# Designing a minibinder against NapD

The target is NapD, a bacterial chaperone for periplasmic nitrate reductase.

Target sequence: MNISSAIIYIAPERLDEACAALLRMAGVEIHARSAEGKVVVTLEDDDTNSAADKYVALHGVPGVASVAMVYQFSDDESVDTEEVEA

The site lies on NapD's β-strands and combines hydrophobic side chains with polar and charged ones. The binder is a helical protein of 94 residues.

Starting binder sequence: SNLSQGEIERLVRQGQGILAEMAAVVSKEPDEELKRRQAKIIHLFPTVLELVEDPLGKRLFEMAYNQMAAIAKDGKVKELLQQFKAVLDIIFNN

Folding the sequences together gives this model.
Amino acid sequence: MNISSAIIYIAPERLDEACAALLRMAGVEIHARSAEGKVVVTLEDDDTNSAADKYVALHGVPGVASVAMVYQFSDDESVDTEEVEA
Amino acid sequence: SNLSQGEIERLVRQGQGILAEMAAVVSKEPDEELKRRQAKIIHLFPTVLELVEDPLGKRLFEMAYNQMAAIAKDGKVKELLQQFKAVLDIIFNN
Repeated sequence: MNISSAIIYIAPERLDEACAALLRMAGVEIHARSAEGKVVVTLEDDDTNSAADKYVALHGVPGVASVAMVYQFSDDESVDTEEVEA
Repeated sequence: SNLSQGEIERLVRQGQGILAEMAAVVSKEPDEELKRRQAKIIHLFPTVLELVEDPLGKRLFEMAYNQMAAIAKDGKVKELLQQFKAVLDIIFNN
């Protein structure tokens, strides 16, 4: 089981629309959000899509400005997470 | 805040070490349902560490900590959770 966490930066005026879209994505759970447009999610791998595939898909959600992946725990080992914004 | 950036970075590294140990203990949990529930919560704590200077981080920590404390049964997991809280309390309450 591979789970990743991410911070999604969303335009505040589109926050509700973006969160509704996130809730429809398989293996994506919302855990917290701020009025400023930060949304914390977890992403679960499945047989078809990796966390990397889901990271790319997150950028297609309307109103998403950027996605910062945070620490992944894998079956083999913990990995360092790098900010992918920039 | 009264903490320097260097002090915050050291505390974050301490927190990361505690999380790695906690994840290792949880990975050996024989109850598969409990293991899965704890693993999902533990994956939020690295994001708390990314958000230590953002009010969202404190809110996320309080929620995730309360969820973990409510279900943890293993004494080592409870000990590590308290150690993690002690580190975050230094950052959030300064």

Every structure and every verdict on binding here comes from computation, with no experiment behind it. Each step alters the incumbent, meaning the best design so far, and is judged against it. Substitutions are always in the binder, and residues of NapD are marked as the target's.

## Step 1: Position 56

Glutamate goes in place of Leu56, which sits in helix 3 against target Ala32, Arg33, Ser34 and Lys38. The variant scores far below the incumbent and is dropped. The model cannot place it reliably, so its contacts are unknown; a charge may be costly where leucine supplied nonpolar packing.

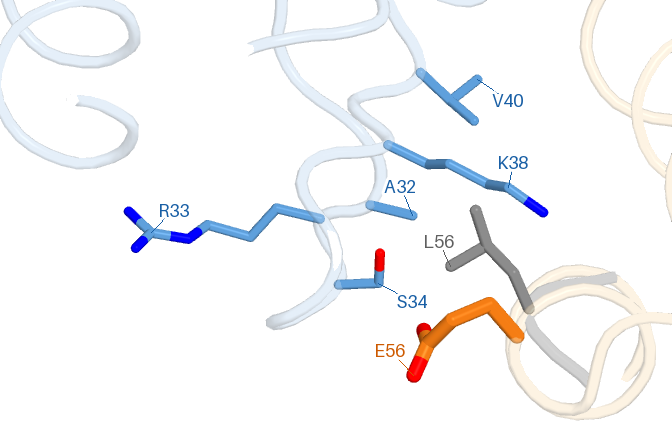
Glutamate in place of Leu56 near target Ala32, Arg33, Ser34 and Lys38, with the old side chain gray, the new one orange and target residues blue. Throughout, dashed lines are the polar contacts of just the one model drawn; only those that persist from model to model count as bonds in the text.

## Step 2: Positions 16 and 47

Leucine goes in place of Gln16, and tryptophan in place of Thr47. Gln16, in helix 1, has no lasting contact with NapD, while Thr47, in helix 2, hydrogen-bonds to target Ser5 and touches target Ile7 and Val40.

The pair is expected to reduce affinity sharply and is discarded. Leu16 stays off the interface. Trp47 keeps a bond to target Ser5 and spreads to target Ala6, Ala68, Met69 and Val70, while binder Glu50 loses its contact with that valine. Crowding is plausible, though this step cannot separate the substitutions.

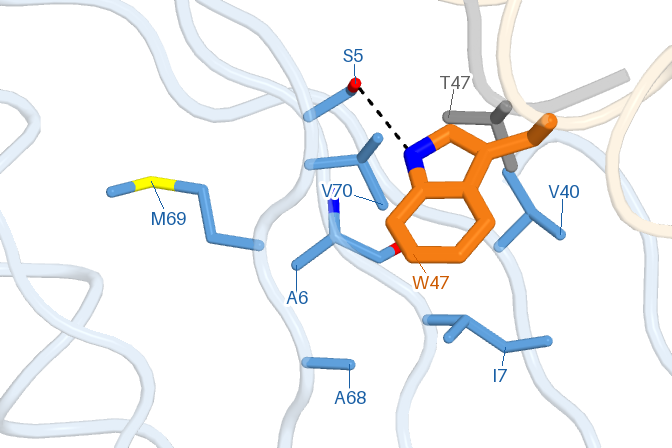
Tryptophan in place of Thr47, with target residues including Ser5, Ile7, Val40 and Val70.

## Step 3: Position 47

Valine goes in place of Thr47, the neighbor of target Ser5, Ile7 and Val40. This design scores above the incumbent and replaces it. Val47 rests against target Ile7, Val40 and Val70, and target Ser5 now bonds to the backbone of binder His43. Valine resembles threonine with a methyl for the hydroxyl, so it probably suits this nonpolar patch without adding much bulk.

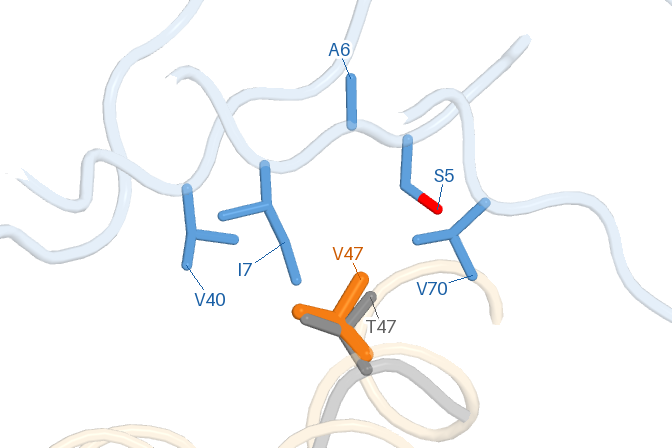
Valine in place of Thr47, beside target Ser5, Ile7, Val40 and Val70.

## Step 4: Position 54

Glutamine goes in place of Asp54, a loop residue that forms a salt bridge with target Lys38. The substitution is expected to hurt, so aspartate stays. Gln54 hydrogen-bonds to the same lysine, but a neutral amide apparently cannot replace the attraction between opposite charges.

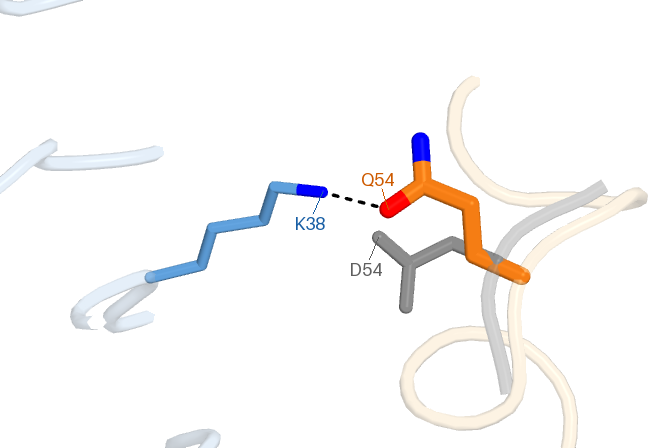
Glutamine in place of Asp54, beside target Lys38.

## Step 5: Position 44

Glutamine goes in place of Leu44, which leans on target His31 from helix 2. Predicted affinity hardly moves, and the incumbent stands. Gln44 keeps that contact and adds a hydrogen bond to the histidine, while binder Met63 loses touch with it. Other contacts form with target Glu44 and Phe73, so gains and losses may cancel.

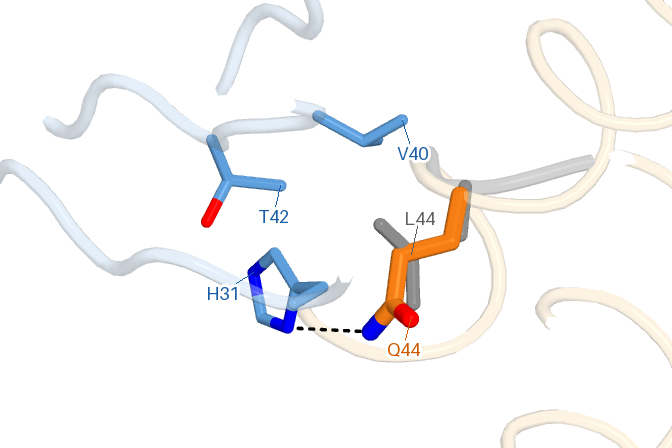
Glutamine in place of Leu44, near target His31, Val40 and Thr42.

## Step 6: Position 21

Aspartate goes in place of Glu21, a helix 1 residue with no stable partner on NapD. The variant scores level with the incumbent and is not adopted. Asp21 also finds no partner, and shortening an acid outside the interface probably matters little.

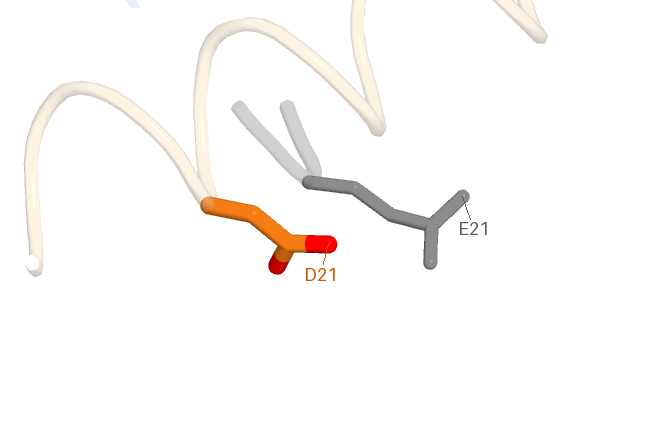
Aspartate in place of Glu21, with no target residue near enough to show.

## Step 7: Position 54

Asparagine goes in place of Asp54, the salt-bridge partner of target Lys38. By the model, this variant is less likely to bind, and it is set aside. Asn54 only grazes target Glu36 and Lys38, although binder Arg36 gains a salt bridge to target Glu44. Two amides of different lengths now fall short, which points to the charge as the useful feature.

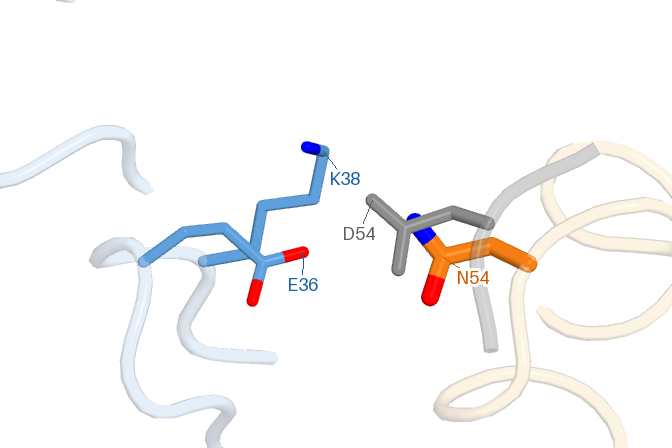
Asparagine in place of Asp54, near target Glu36 and Lys38.

## Step 8: Position 40

Aspartate goes in place of Lys40, which reaches from helix 2 to form salt bridges with target Glu29 and Glu44. The substitution is expected to reduce affinity, and lysine is retained. Asp40 makes neither bridge and merely brushes target Ile3. A short acid seems poorly matched to two glutamates.

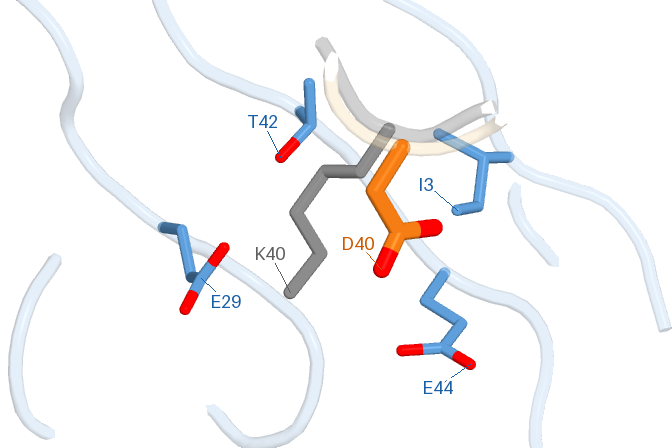
Aspartate in place of Lys40, with target Ile3, Glu29, Thr42 and Glu44.

## Step 9: Position 47

Tryptophan goes in place of Val47, which nestles among target Ile7, Val40 and Val70. The result scores far below the incumbent, so valine stays. Trp47 retains those neighbors, adds target Ala6 and Ala68, and hydrogen-bonds to target Ser5, while binder Pro46 loses target Gln72. Here tryptophan is tested alone. Its ring probably disturbs the seating of helix 2, a reminder that more contacts need not mean a better fit.

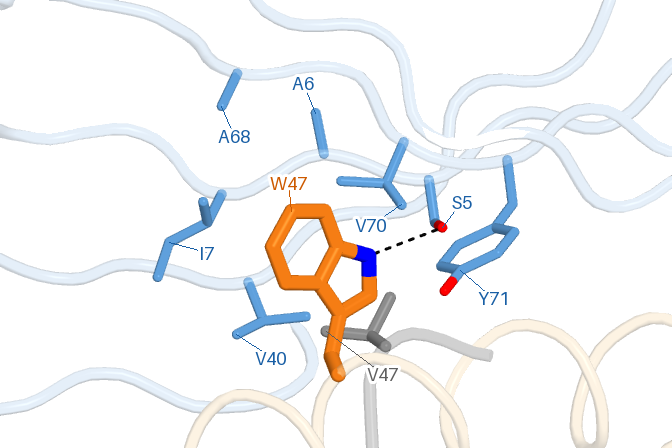
Tryptophan in place of Val47, among target Ser5, Ala6, Ile7, Val40, Ala68 and Val70.

## Step 10: Positions 40 and 60

Threonine goes in place of Lys40, and glutamate in place of Leu60. The lysine pairs with target Glu29 and Glu44, and the leucine, in helix 3, covers target Val40.

Together they are expected to hurt badly, and neither is kept. Both new side chains make only glancing contact, and binder Leu56 loses target Ala32 and Arg33. Lost salt bridges and a charge beside a nonpolar patch could both contribute, in unknown shares.

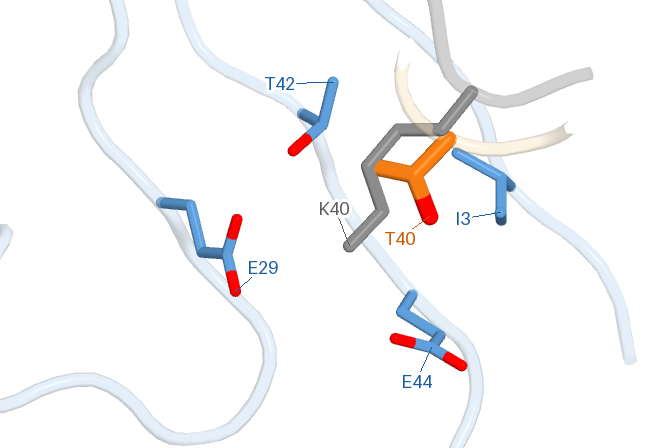
Threonine in place of Lys40, with target Ile3, Glu29, Thr42 and Glu44.

## Step 11: Positions 30 and 46

Glutamate goes in place of Pro30, a loop residue off the interface, and tyrosine in place of Pro46, which meets target Gln72 from helix 2.

The pair is expected to enhance affinity, and both join Val47 in the incumbent. Their own contacts do not explain this, since Glu30 has no steady partner and Tyr46 only skims target Val70. Elsewhere, binder Arg36 bridges to target Glu44 and binder Lys40 reaches target Thr42, while the backbone bond to target Ser5 disappears. Proline lacks the amide hydrogen that helices use for bonding, so removing it may steady helix 2, but neither substitution can be credited alone.

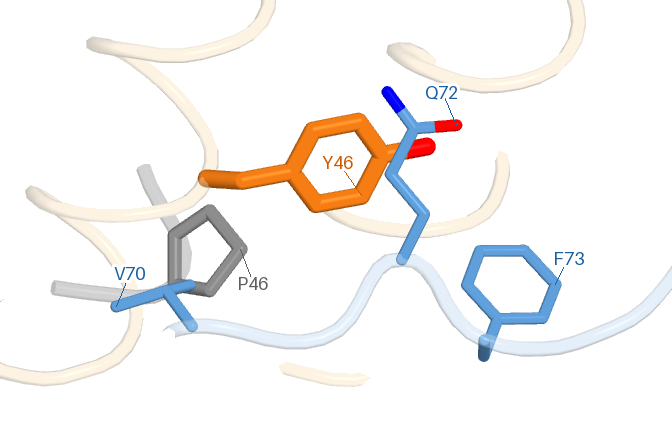
Tyrosine in place of Pro46, near target Val70, Gln72 and Phe73.

## Step 12: Position 36

Asparagine goes in place of Arg36, the helix 2 residue now paired with target Glu44. The variant scores below the incumbent and is dropped. Asn36 has only a faint contact with target Ile3. Its shorter reach may matter, but one substitution cannot distinguish length from charge.

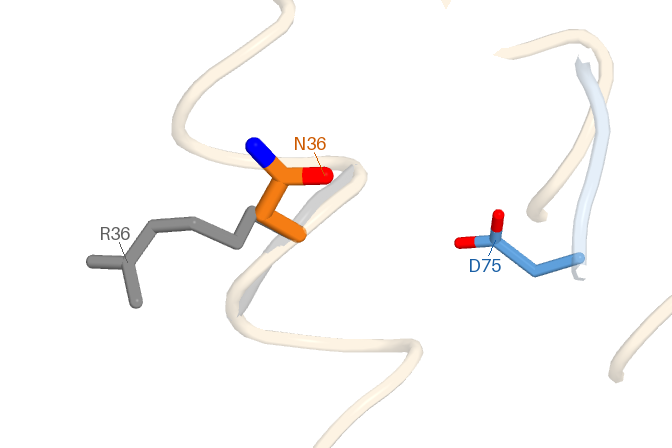
Asparagine in place of Arg36, with target Asp75 shown and the old binder overlaid on the new pose.

## Step 13: Position 43

Alanine goes in place of His43 in helix 2. The histidine hydrogen-bonds to the backbone of target Ile3 and lies against target Ile3, Ser4, Ser5 and Gln72.

The model finds this design more likely to bind, and it becomes the incumbent. Ala43 makes just a backbone hydrogen bond to target Ser5. However, binder Val26 and Ser27 now reach target Phe73, and binder Lys35 reaches target Met1, though binder Met63 leaves target His31. The small side chain plausibly lets helices 1 and 2 settle closer to NapD.

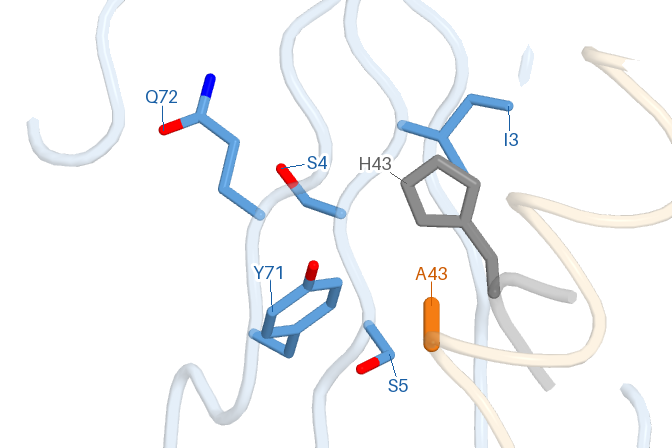
Alanine in place of His43, beside target Ile3, Ser4, Ser5 and Gln72.

## Step 14: Position 59

Isoleucine goes in place of Arg59, which lightly touches target Arg33 and Ser34 from helix 3. The substitution is expected neither to help nor to hurt, and arginine remains. Ile59 has no persistent contact, suggesting that this peripheral position contributes little.

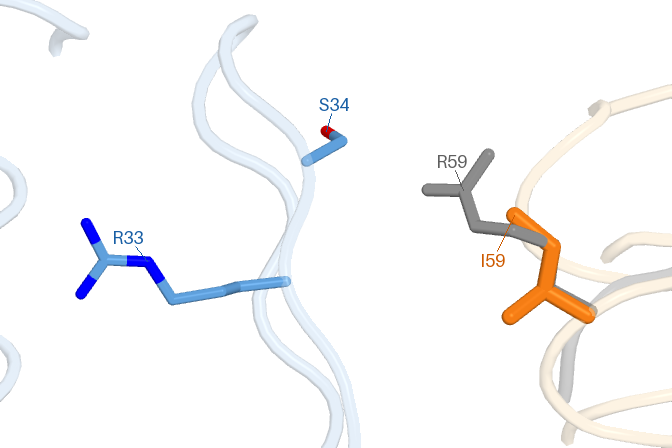
Isoleucine in place of Arg59, near target Arg33 and Ser34.

## Step 15: Positions 36 and 50

Glutamate goes in place of Arg36, and aspartate in place of Glu50, both in helix 2. The arginine touches target Met1 and bridges to target Glu44, while Glu50 lies on target Val70.

The variant scores about even with the incumbent, which stays. Glu36 still touches target Met1 but brings a like charge near target Glu44. Asp50 scarcely reaches NapD, and binder Lys40 loses target His31 and Thr42. The contacts do not readily explain this tolerance. Taken with step 12, it hints that length matters more than charge at position 36, although the second substitution and the changed incumbent cloud the comparison.

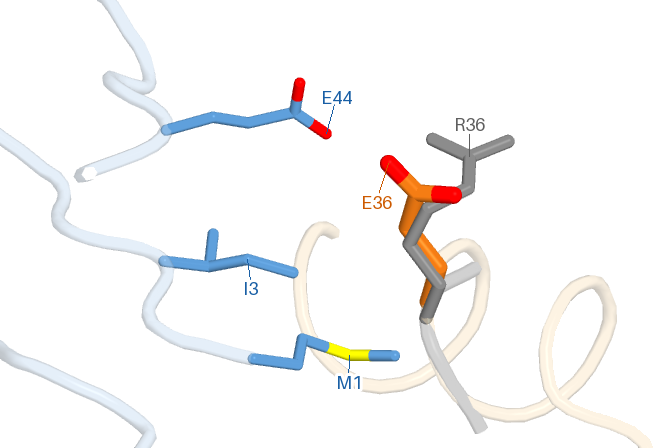
Glutamate in place of Arg36, with target Met1, Ile3 and Glu44.

## Step 16: Position 56

Isoleucine goes in place of Leu56, now resting on target Ala32, Arg33 and Lys38. By the model, binding is about as likely as before, and leucine is kept. Ile56 contacts target Ser34 and Lys38. Compared with glutamate in step 1, this suggests that nonpolar character matters more than exact shape.

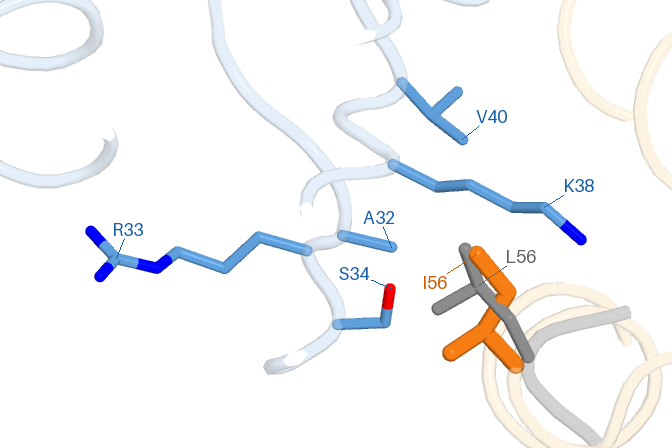
Isoleucine in place of Leu56, beside target Ala32, Arg33, Ser34 and Lys38.

## Step 17: Position 23

Serine goes in place of Ala23, which faces target Phe73 from helix 1. Expected affinity is essentially unchanged, so alanine stays. Ser23 hydrogen-bonds to target Tyr71, while binder Ile42 loses its contact with that ring, perhaps an even trade.

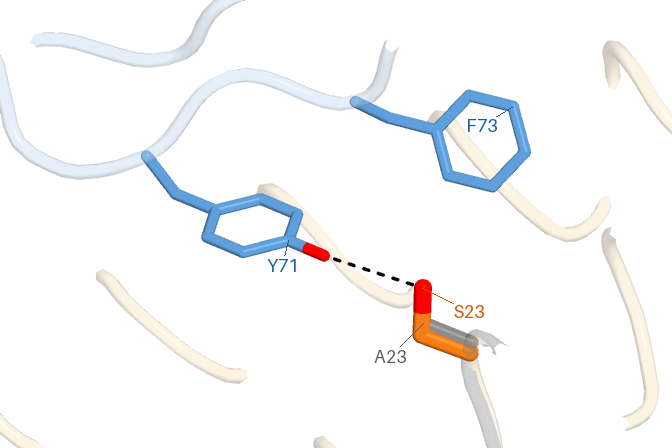
Serine in place of Ala23, near target Tyr71 and Phe73.

## Step 18: Position 46

Glycine goes in place of Tyr46, which now lies against target Tyr71. The variant scores on a par with the incumbent and is not adopted. Gly46 makes little contact, binder Leu19 reaches target Tyr71, and binder Lys35 and Lys40 lose some packing. The binder's tyrosine ring thus seems dispensable, consistent with step 11 owing more to the removal of a proline.

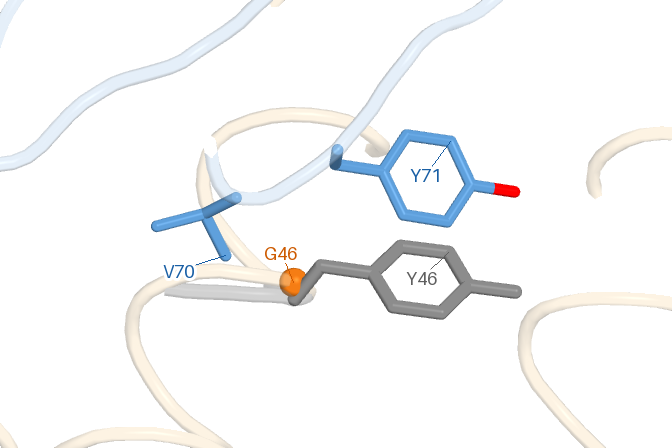
Glycine in place of Tyr46, near target Val70 and Tyr71.

## The resulting design

The best design is the incumbent from step 13, with glutamate in place of Pro30, alanine in place of His43, tyrosine in place of Pro46 and valine in place of Thr47. It scores far above the start, and its interface is predicted with confidence.

Final binder sequence: SNLSQGEIERLVRQGQGILAEMAAVVSKEEDEELKRRQAKIIALFYVVLELVEDPLGKRLFEMAYNQMAAIAKDGKVKELLQQFKAVLDIIFNN

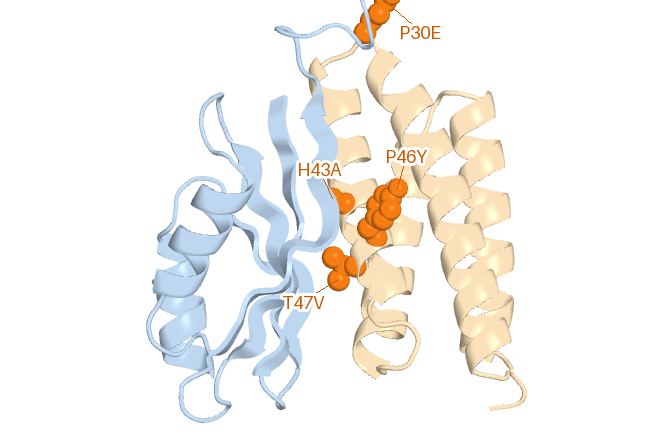
The final complex, with NapD pale blue, the binder pale orange and side chains that differ from the start as orange spheres.

## What NapD wants from a binder

The predictions favor compact side chains where helix 2 meets the strands: valine at position 47, against target Ile7, Val40 and Val70, and alanine at 43, which appears to let helix 1 pack more fully on target Phe73. In helix 3 they favor leucine or isoleucine at 56 and, less certainly, a nonpolar residue at 60.

Around this core, they favor binder Lys40 opposite target Glu29 and Glu44, and binder Asp54 opposite target Lys38. Position 36 seems to suit a long side chain, with its charge less clearly important. Positions 21, 23, 44 and 59 tolerate the alternatives tried, and 46 accepts tyrosine or glycine.

The predictions argue against tryptophan at 47, an acid at 40 or 56, a neutral amide at 54 and asparagine at 36. Glutamate at 60 and proline at 46 are also suspect, though that evidence comes from paired substitutions.